This site on an Enterobacterales type VI secretion protein of the ImpA family posed a mixed chemical problem: greasy helical surface lay among charged side chains and beside a loop. A binder had to cover the nonpolar part without stranding polar groups.

Target (ImpA family N-terminal domain-containing protein): MHDEQILQVRTGGDPRSLPQFTALRDEMNKLTHPACPDIDWKQAEKLSLSLFEINGVELQTGAWYTLARSHLAQVSGLNEGLAILAAVLSYQWAQFWPQPVHARAEILSGLFQRV

Starting nanobody: QVQLQESGGGLVQAGGSLRLSCAASGGTSRLLNMAWFRQAPGKAREFAAGIGPISGKTDYEDSVKGRFTISRDNAKNTMYLQMNSLKPEDTAVYYCAARGILGYGPPTSEEAYAYWGKGTQVTVSS

Here is the predicted structure of the unmutated complex.
């Protein structure tokens, strides 16, 4: 039996030392800010794409990208983001960041509460 | 839909130069790699040069390194290939290619690229 080619992402590691991740996290912290400041979804998309290119796709940035796309392009954007997350979750499960299962569950739960 | 259009091909004498252009249109904001591939007569299509459109990071096949320069103008959504010191073995159809976040392999493999131009002929005479 020959394996079919499978759509993949370049799997990313820990992004926390990258200034693009710091900037993205600071923007996404607005989601829980009591003053409800406006989120720059286009900037969140741009930072996410930069991280995908330089670091690869890891779960937190993938989730934030999905949220940004759902705000920018509604169902079409959400569908794109979910396809990327499916590729992350199905490819090298043991290797993508973050490693702890609880951290992964919190990321996904947070995304689904907001889309 | 991303659409790619090459231009700038032609006939040039060995030692000469050409500059290829690839204009991209459509949903280009989510492209993570762009590249030039080339197909010489009777050969498989092969990677020549690639660029990360966000980072600007470049990669080159060994036979063109030092002679070809890939670049991108983000304002115009256009990728360029400056080809200097051309040799008869550079004769090929040159294809512009692009990929998004998902793909089927490394950025030097043609399977990794979802979007392709029609190609532009480069002929280097001796």

Numbering runs sequentially along each chain, without an antibody scheme. All structures and effects here came from a prediction model, and real binding may differ. Each mutant was built on the reference, meaning the best design up to that point.

## Mutant 1: positions 103 and 104

p.Gly103Arg/p.Tyr104Thr changed CDR3, where Gly103 made a backbone-to-backbone hydrogen bond with target Gln8 and Tyr104 lay against target Gln5, Ile6 and Leu7. The predicted verdict was severe impairment. No reliable pose emerged, so neither mutation could be singled out.

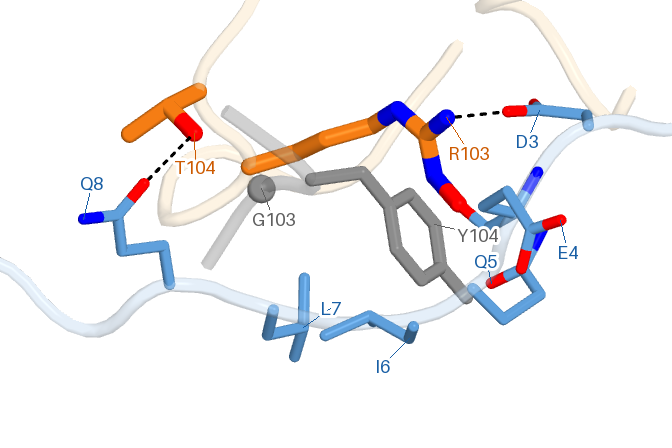
p.Gly103Arg/p.Tyr104Thr beside target Asp3 to Gln8, with old side chains gray, new ones orange and target residues blue. Here and below, any dashes link polar atoms that lie close in one sampled model; only those that persist from model to model count as bonds in the text.

## Mutant 2: position 32

p.Leu32Phe replaced a CDR1 leucine resting on target Leu49 and Phe52. Against the reference, the mutant came out far worse in prediction. It could not be placed with confidence; perhaps the rigid ring was too bulky for that spot.

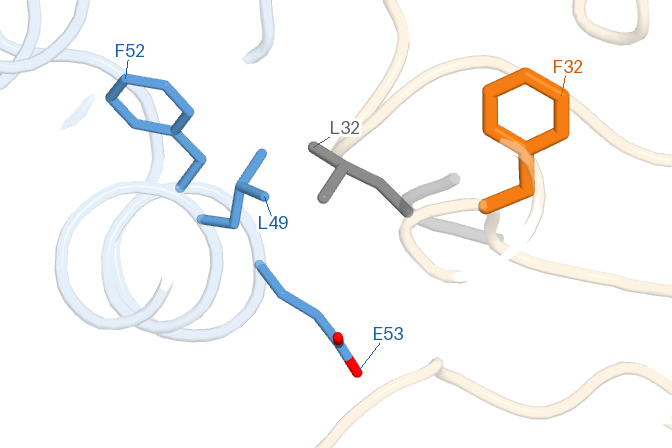
p.Leu32Phe overlaid on the reference pose, with target Leu49, Phe52 and Glu53.

## Mutant 3: position 57

p.Lys57Arg altered a CDR2 lysine with no persistent target contact. The computed verdict was improved binding, and this became the reference. Arg57 lay against target Ile54, possibly helped by its broad, flat guanidinium group. The binder's own Ile54 gained contact with target Glu53, while binder Arg30 stopped packing against target Glu80.

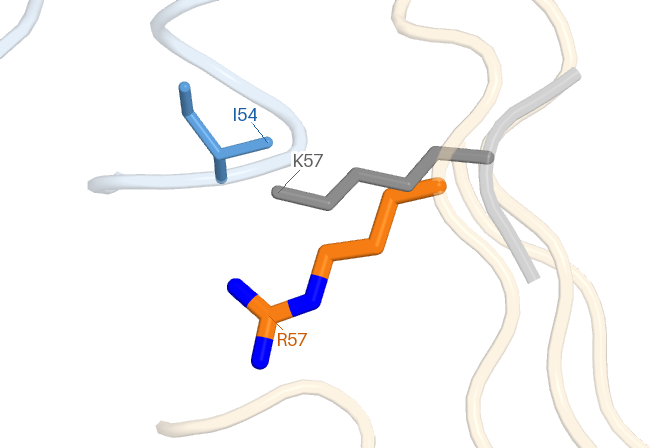
p.Lys57Arg near target Ile54, with the old binder overlaid on the new pose.

## Mutant 4: positions 54 and 104

In p.Ile54Thr/p.Tyr104Val, the original CDR2 isoleucine covered target Leu49, Ser50 and Glu53, with a backbone hydrogen bond to the last; Tyr104 by then leaned on target Gln8. Modelled binding was far inferior to the reference. No credible pose remained to show what shrinking both side chains had done.

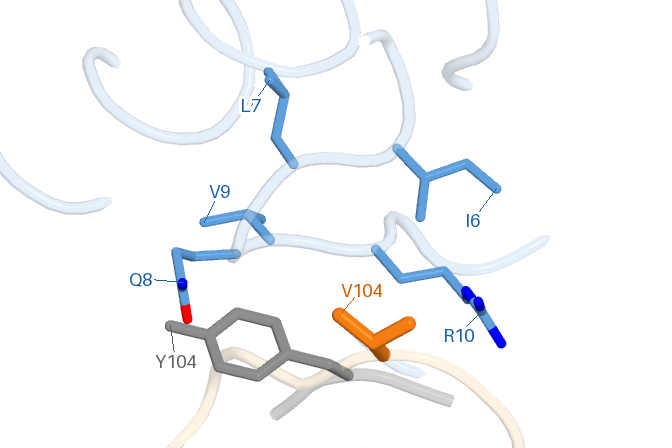
p.Tyr104Val overlaid on the reference pose, with target Ile6 to Arg10.

## Mutant 5: position 105

p.Gly105Met added a side chain where CDR3 only grazed target Arg10. Predicted affinity fell sharply, and the complex lacked a dependable pose. The loop may have needed glycine's small size or backbone freedom.

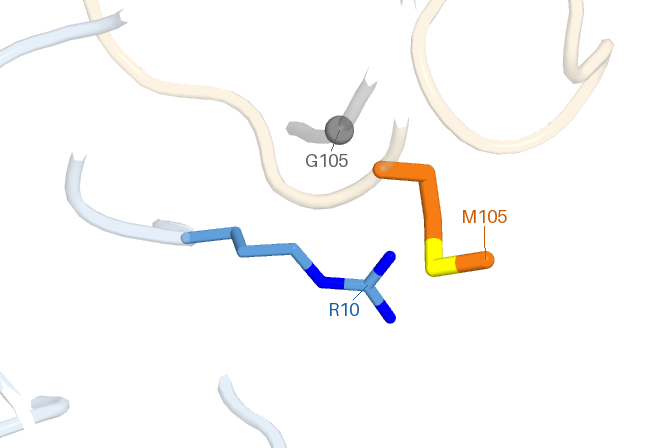
p.Gly105Met overlaid on the reference pose, near target Arg10.

## Mutant 6: positions 53 and 104

p.Pro53Val/p.Tyr104Val replaced a CDR2 proline brushing target Glu53 and the tyrosine on target Gln8. Binding was expected to be about unchanged, so the reference stayed. Both valines kept those contacts, suggesting that the aromatic ring was dispensable here. Binder Arg30 regained packing with target Glu80, while binder Ile54 and Leu102 lost theirs with target Glu53 and Ile84, respectively.

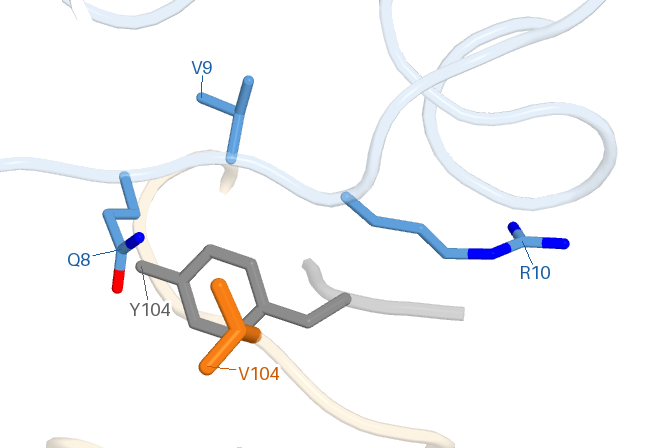
p.Tyr104Val beside target Gln8, Val9 and Arg10.

## Mutant 7: positions 53 and 106

p.Pro53Val/p.Pro106Gly removed two prolines, in CDR2 and CDR3, that skimmed target Glu53 and Arg10, respectively. The prediction was an improvement, and both mutations were carried forward. The new residues stayed peripheral. Binder Arg30 packed against target Glu80 again, but binder Ile54 lost its packing and backbone bond with target Glu53. These contacts did not explain the gain; looser loops may have settled more comfortably.

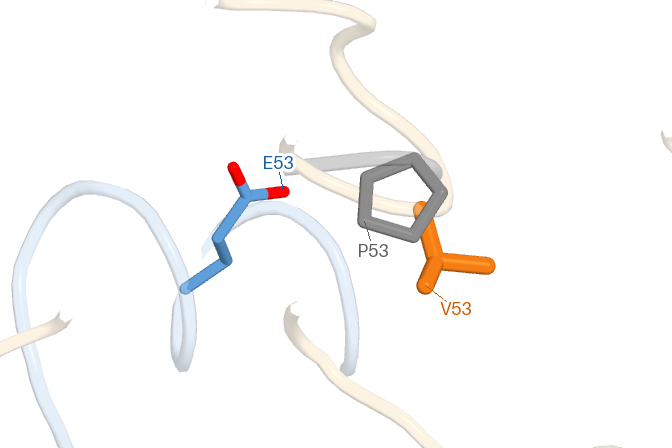
p.Pro53Val beside target Glu53.

## Mutant 8: positions 54 and 104

p.Ile54Thr/p.Tyr104Asp replaced the isoleucine, now lying on target Lys46, Leu49 and Ser50, and the tyrosine on target Gln8. The mutant was computed to bind better and became the reference. Thr54 packed against Ser50 and hydrogen-bonded to target Glu53 through both backbone and side chain. Asp104 kept the Gln8 contact, though binder Gly103 lost a backbone bond to target Arg10.

A hydroxyl suits a carboxylate, which plausibly helped, but neither mutation was tested alone. The same threonine had fared badly in mutant 4, so its value seemed to depend on the surrounding sequence.

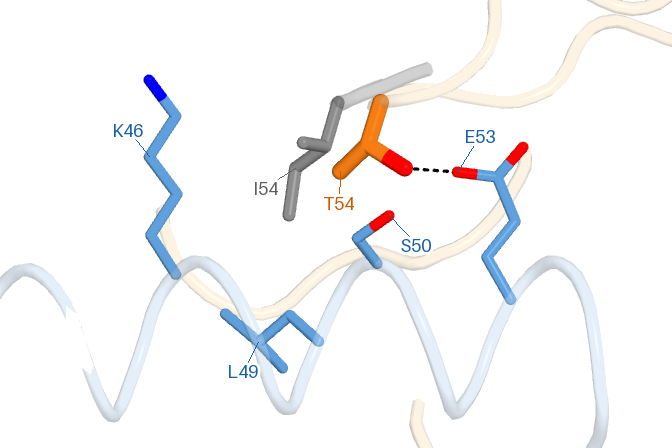
p.Ile54Thr with target Lys46, Leu49, Ser50 and Glu53.

## Mutant 9: positions 52 and 103

p.Gly52Ser/p.Gly103Leu changed a CDR2 glycine just touching target Glu53 and the CDR3 glycine bonded to target Gln8. The modelled verdict was greatly reduced binding. Binder Ser52 and Asn33 now bonded to Glu53, but Ser55 lost both its bonds there and Thr54 lost its backbone bond. Leu103 lay on target Gln5, and the Gln8 backbone bond passed to binder Leu102. The new bonds apparently made a poor trade for the old network.

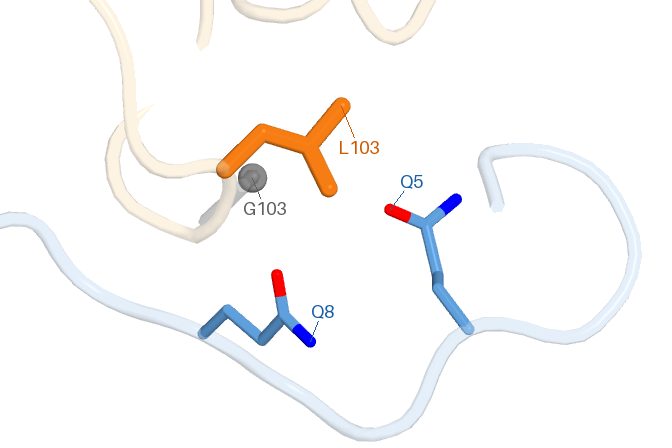
p.Gly103Leu with target Gln5 and Gln8.

## Mutant 10: position 102

p.Leu102Ser shortened the CDR3 leucine seated on target Ile84. Predicted binding was far inferior. Ser102 touched target Leu7 instead, binder Thr54 lost its backbone bond to target Glu53, and binder Asp104 left target Gln8. A small polar residue probably could not replace leucine's hydrophobic cover.

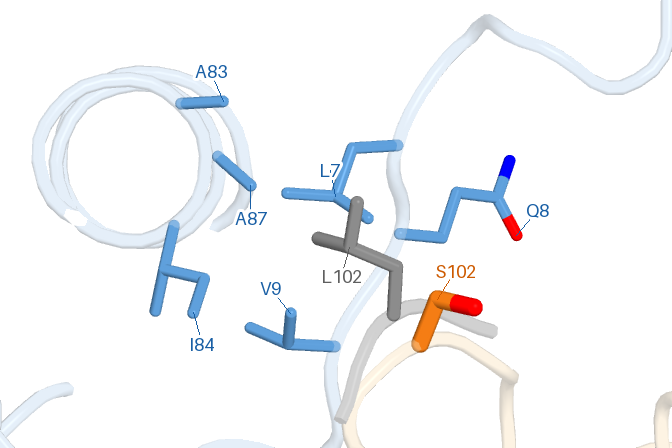
p.Leu102Ser with target Leu7 to Val9, Ala83, Ile84 and Ala87.

## Mutant 11: positions 32 and 55

p.Leu32Tyr/p.Ser55Tyr replaced the leucine on target Leu49, Phe52 and Glu53, and the CDR2 serine doubly hydrogen-bonded to Glu53. Computed affinity dropped steeply. Tyr32 bonded to the backbone of Phe52 and Glu53 but left Leu49. Tyr55 spread over target Ser50, Glu53 and Ile54, keeping only the backbone bond. Binder Thr54 lost its side-chain bond to Glu53, and binder Arg30 shifted toward target Glu45 and Tyr65. Despite their new contacts, the rings seemed to disturb the fit.

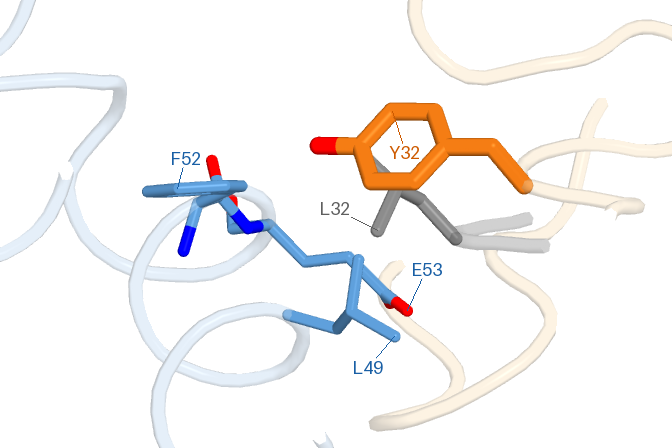
p.Leu32Tyr with target Leu49, Phe52 and Glu53.

## Mutant 12: positions 102 and 103

p.Leu102Arg/p.Gly103Ala changed the residues contacting target Ile84 and Gln8, respectively. Binding was expected to be badly compromised. Ala103 made backbone bonds to both Gln8 and target Arg10, but Arg102 moved to target Leu7 and binder Asp104 lost Gln8. As with serine, leaving Ile84 was a likely cost, although the alanine could have contributed.

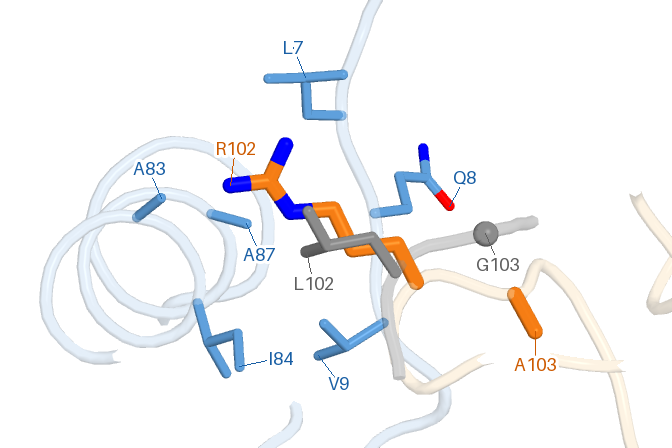
p.Leu102Arg/p.Gly103Ala with target Leu7 to Val9, Ala83, Ile84 and Ala87.

## Mutant 13: positions 29 and 55

p.Ser29Thr/p.Ser55Lys replaced a CDR1 serine grazing target Leu49 and the serine bonded to target Glu53. The prediction was a large impairment. Thr29 remained marginal, and binder Leu32 lost Leu49 while Thr54 gained it. Lys55 reached to target Gln20 rather than pairing with Glu53, suggesting that opposite charge was no substitute for serine's short-range geometry.

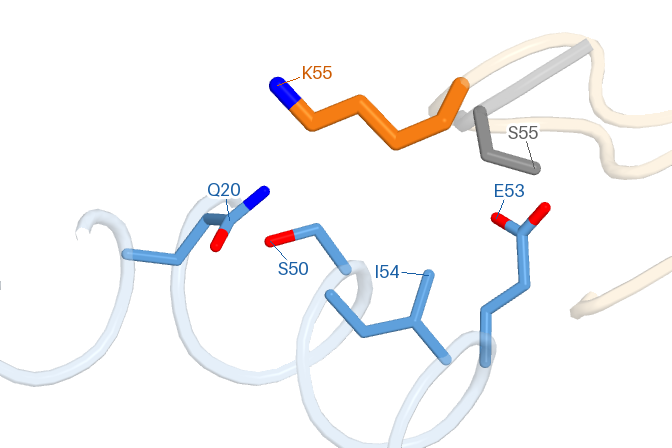
p.Ser55Lys with target Gln20, Ser50, Glu53 and Ile54.

## Mutant 14: positions 57 and 103

p.Arg57Ala/p.Gly103Thr changed the arginine, by now without a stable target contact, and the glycine bonded to target Gln8. The mutant was modelled as worse than the reference. Ala57 made no lasting contact either and Thr103 kept the backbone bond, so the contacts left the decline unexplained.

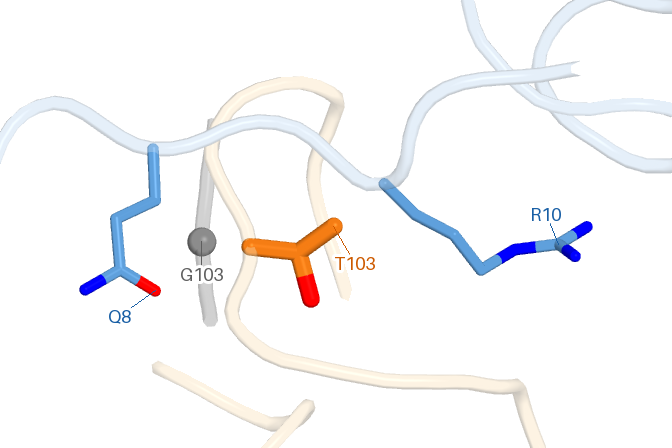
p.Gly103Thr with target Gln8 and Arg10.

## Mutant 15: positions 30 and 53

In p.Arg30Trp/p.Val53Glu, the original CDR1 arginine lay against target Leu49, Arg69 and Glu80, forming a salt bridge with Glu80 despite Arg69's like charge; Val53 brushed target Glu53. The computed verdict was much weaker binding, with no trustworthy pose. Losing the salt bridge or placing an acid beside Glu53 could each have hurt.

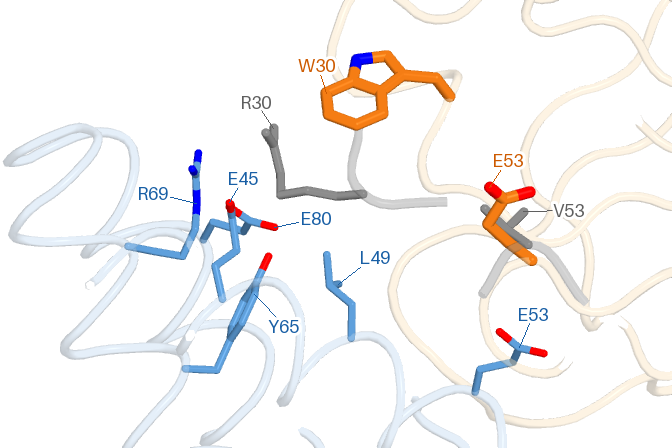
p.Arg30Trp/p.Val53Glu overlaid on the reference pose, with target Glu45, Leu49, Glu53, Tyr65, Arg69 and Glu80.

## Mutant 16: position 99

p.Arg99Asp reversed a CDR3 charge sitting near the like-charged target Arg10. Predicted binding was far inferior. Asp99 found no steady partner, binder Leu32 lost target Glu53, and binder Asp104 lost target Gln8. Arg99 may have supported the loop's shape, outweighing any repulsion.

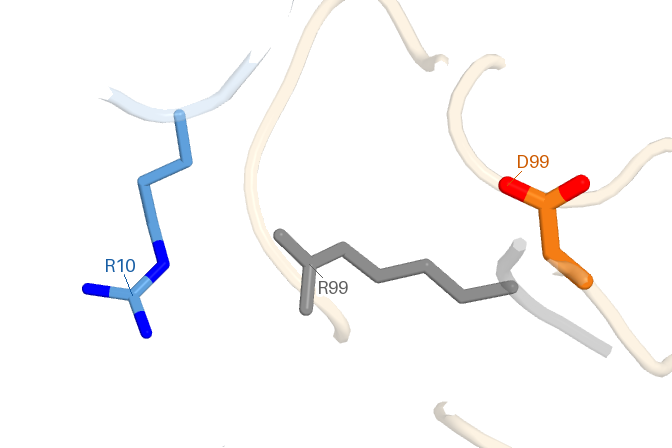
p.Arg99Asp near target Arg10.

## What the predictions favored

The best design was mutant 8, predicted to be far better than the start and with a confidently modelled interface. It carried p.Pro53Val/p.Ile54Thr/p.Lys57Arg/p.Tyr104Asp/p.Pro106Gly.

Final nanobody: QVQLQESGGGLVQAGGSLRLSCAASGGTSRLLNMAWFRQAPGKAREFAAGIGVTSGRTDYEDSVKGRFTISRDNAKNTMYLQMNSLKPEDTAVYYCAARGILGDGGPTSEEAYAYWGKGTQVTVSS

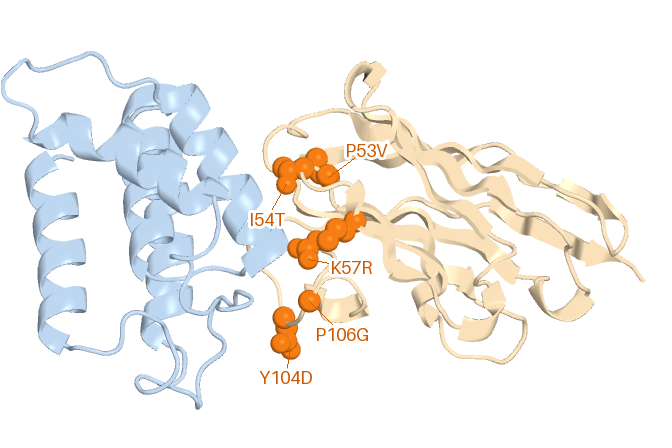
The final complex, with the target pale blue, the binder pale orange and side chains differing from the start as orange spheres.

The predictions favored aliphatic cover for the target's helices: binder Leu32 on Leu49 and Phe52, Leu102 on Ile84, and the never-mutated Ile101 across Leu49, Phe52, Tyr65 and Ile84. Around that core, the best design offered small hydroxyl residues at 54 and 55 to target Glu53, and Arg30 to target Glu80. Gly103 paired with the backbone of target Gln8, while position 104 could accept smaller side chains, depending on context.

The models argued against aromatics at binder position 32, polar residues at 102, long or bulky ones at 55, and methionine at 105. Every mutant replacing Gly103 also lost ground, though always alongside another mutation. They favored keeping arginine at 57, and at 99 despite the neighboring positive charge on the target.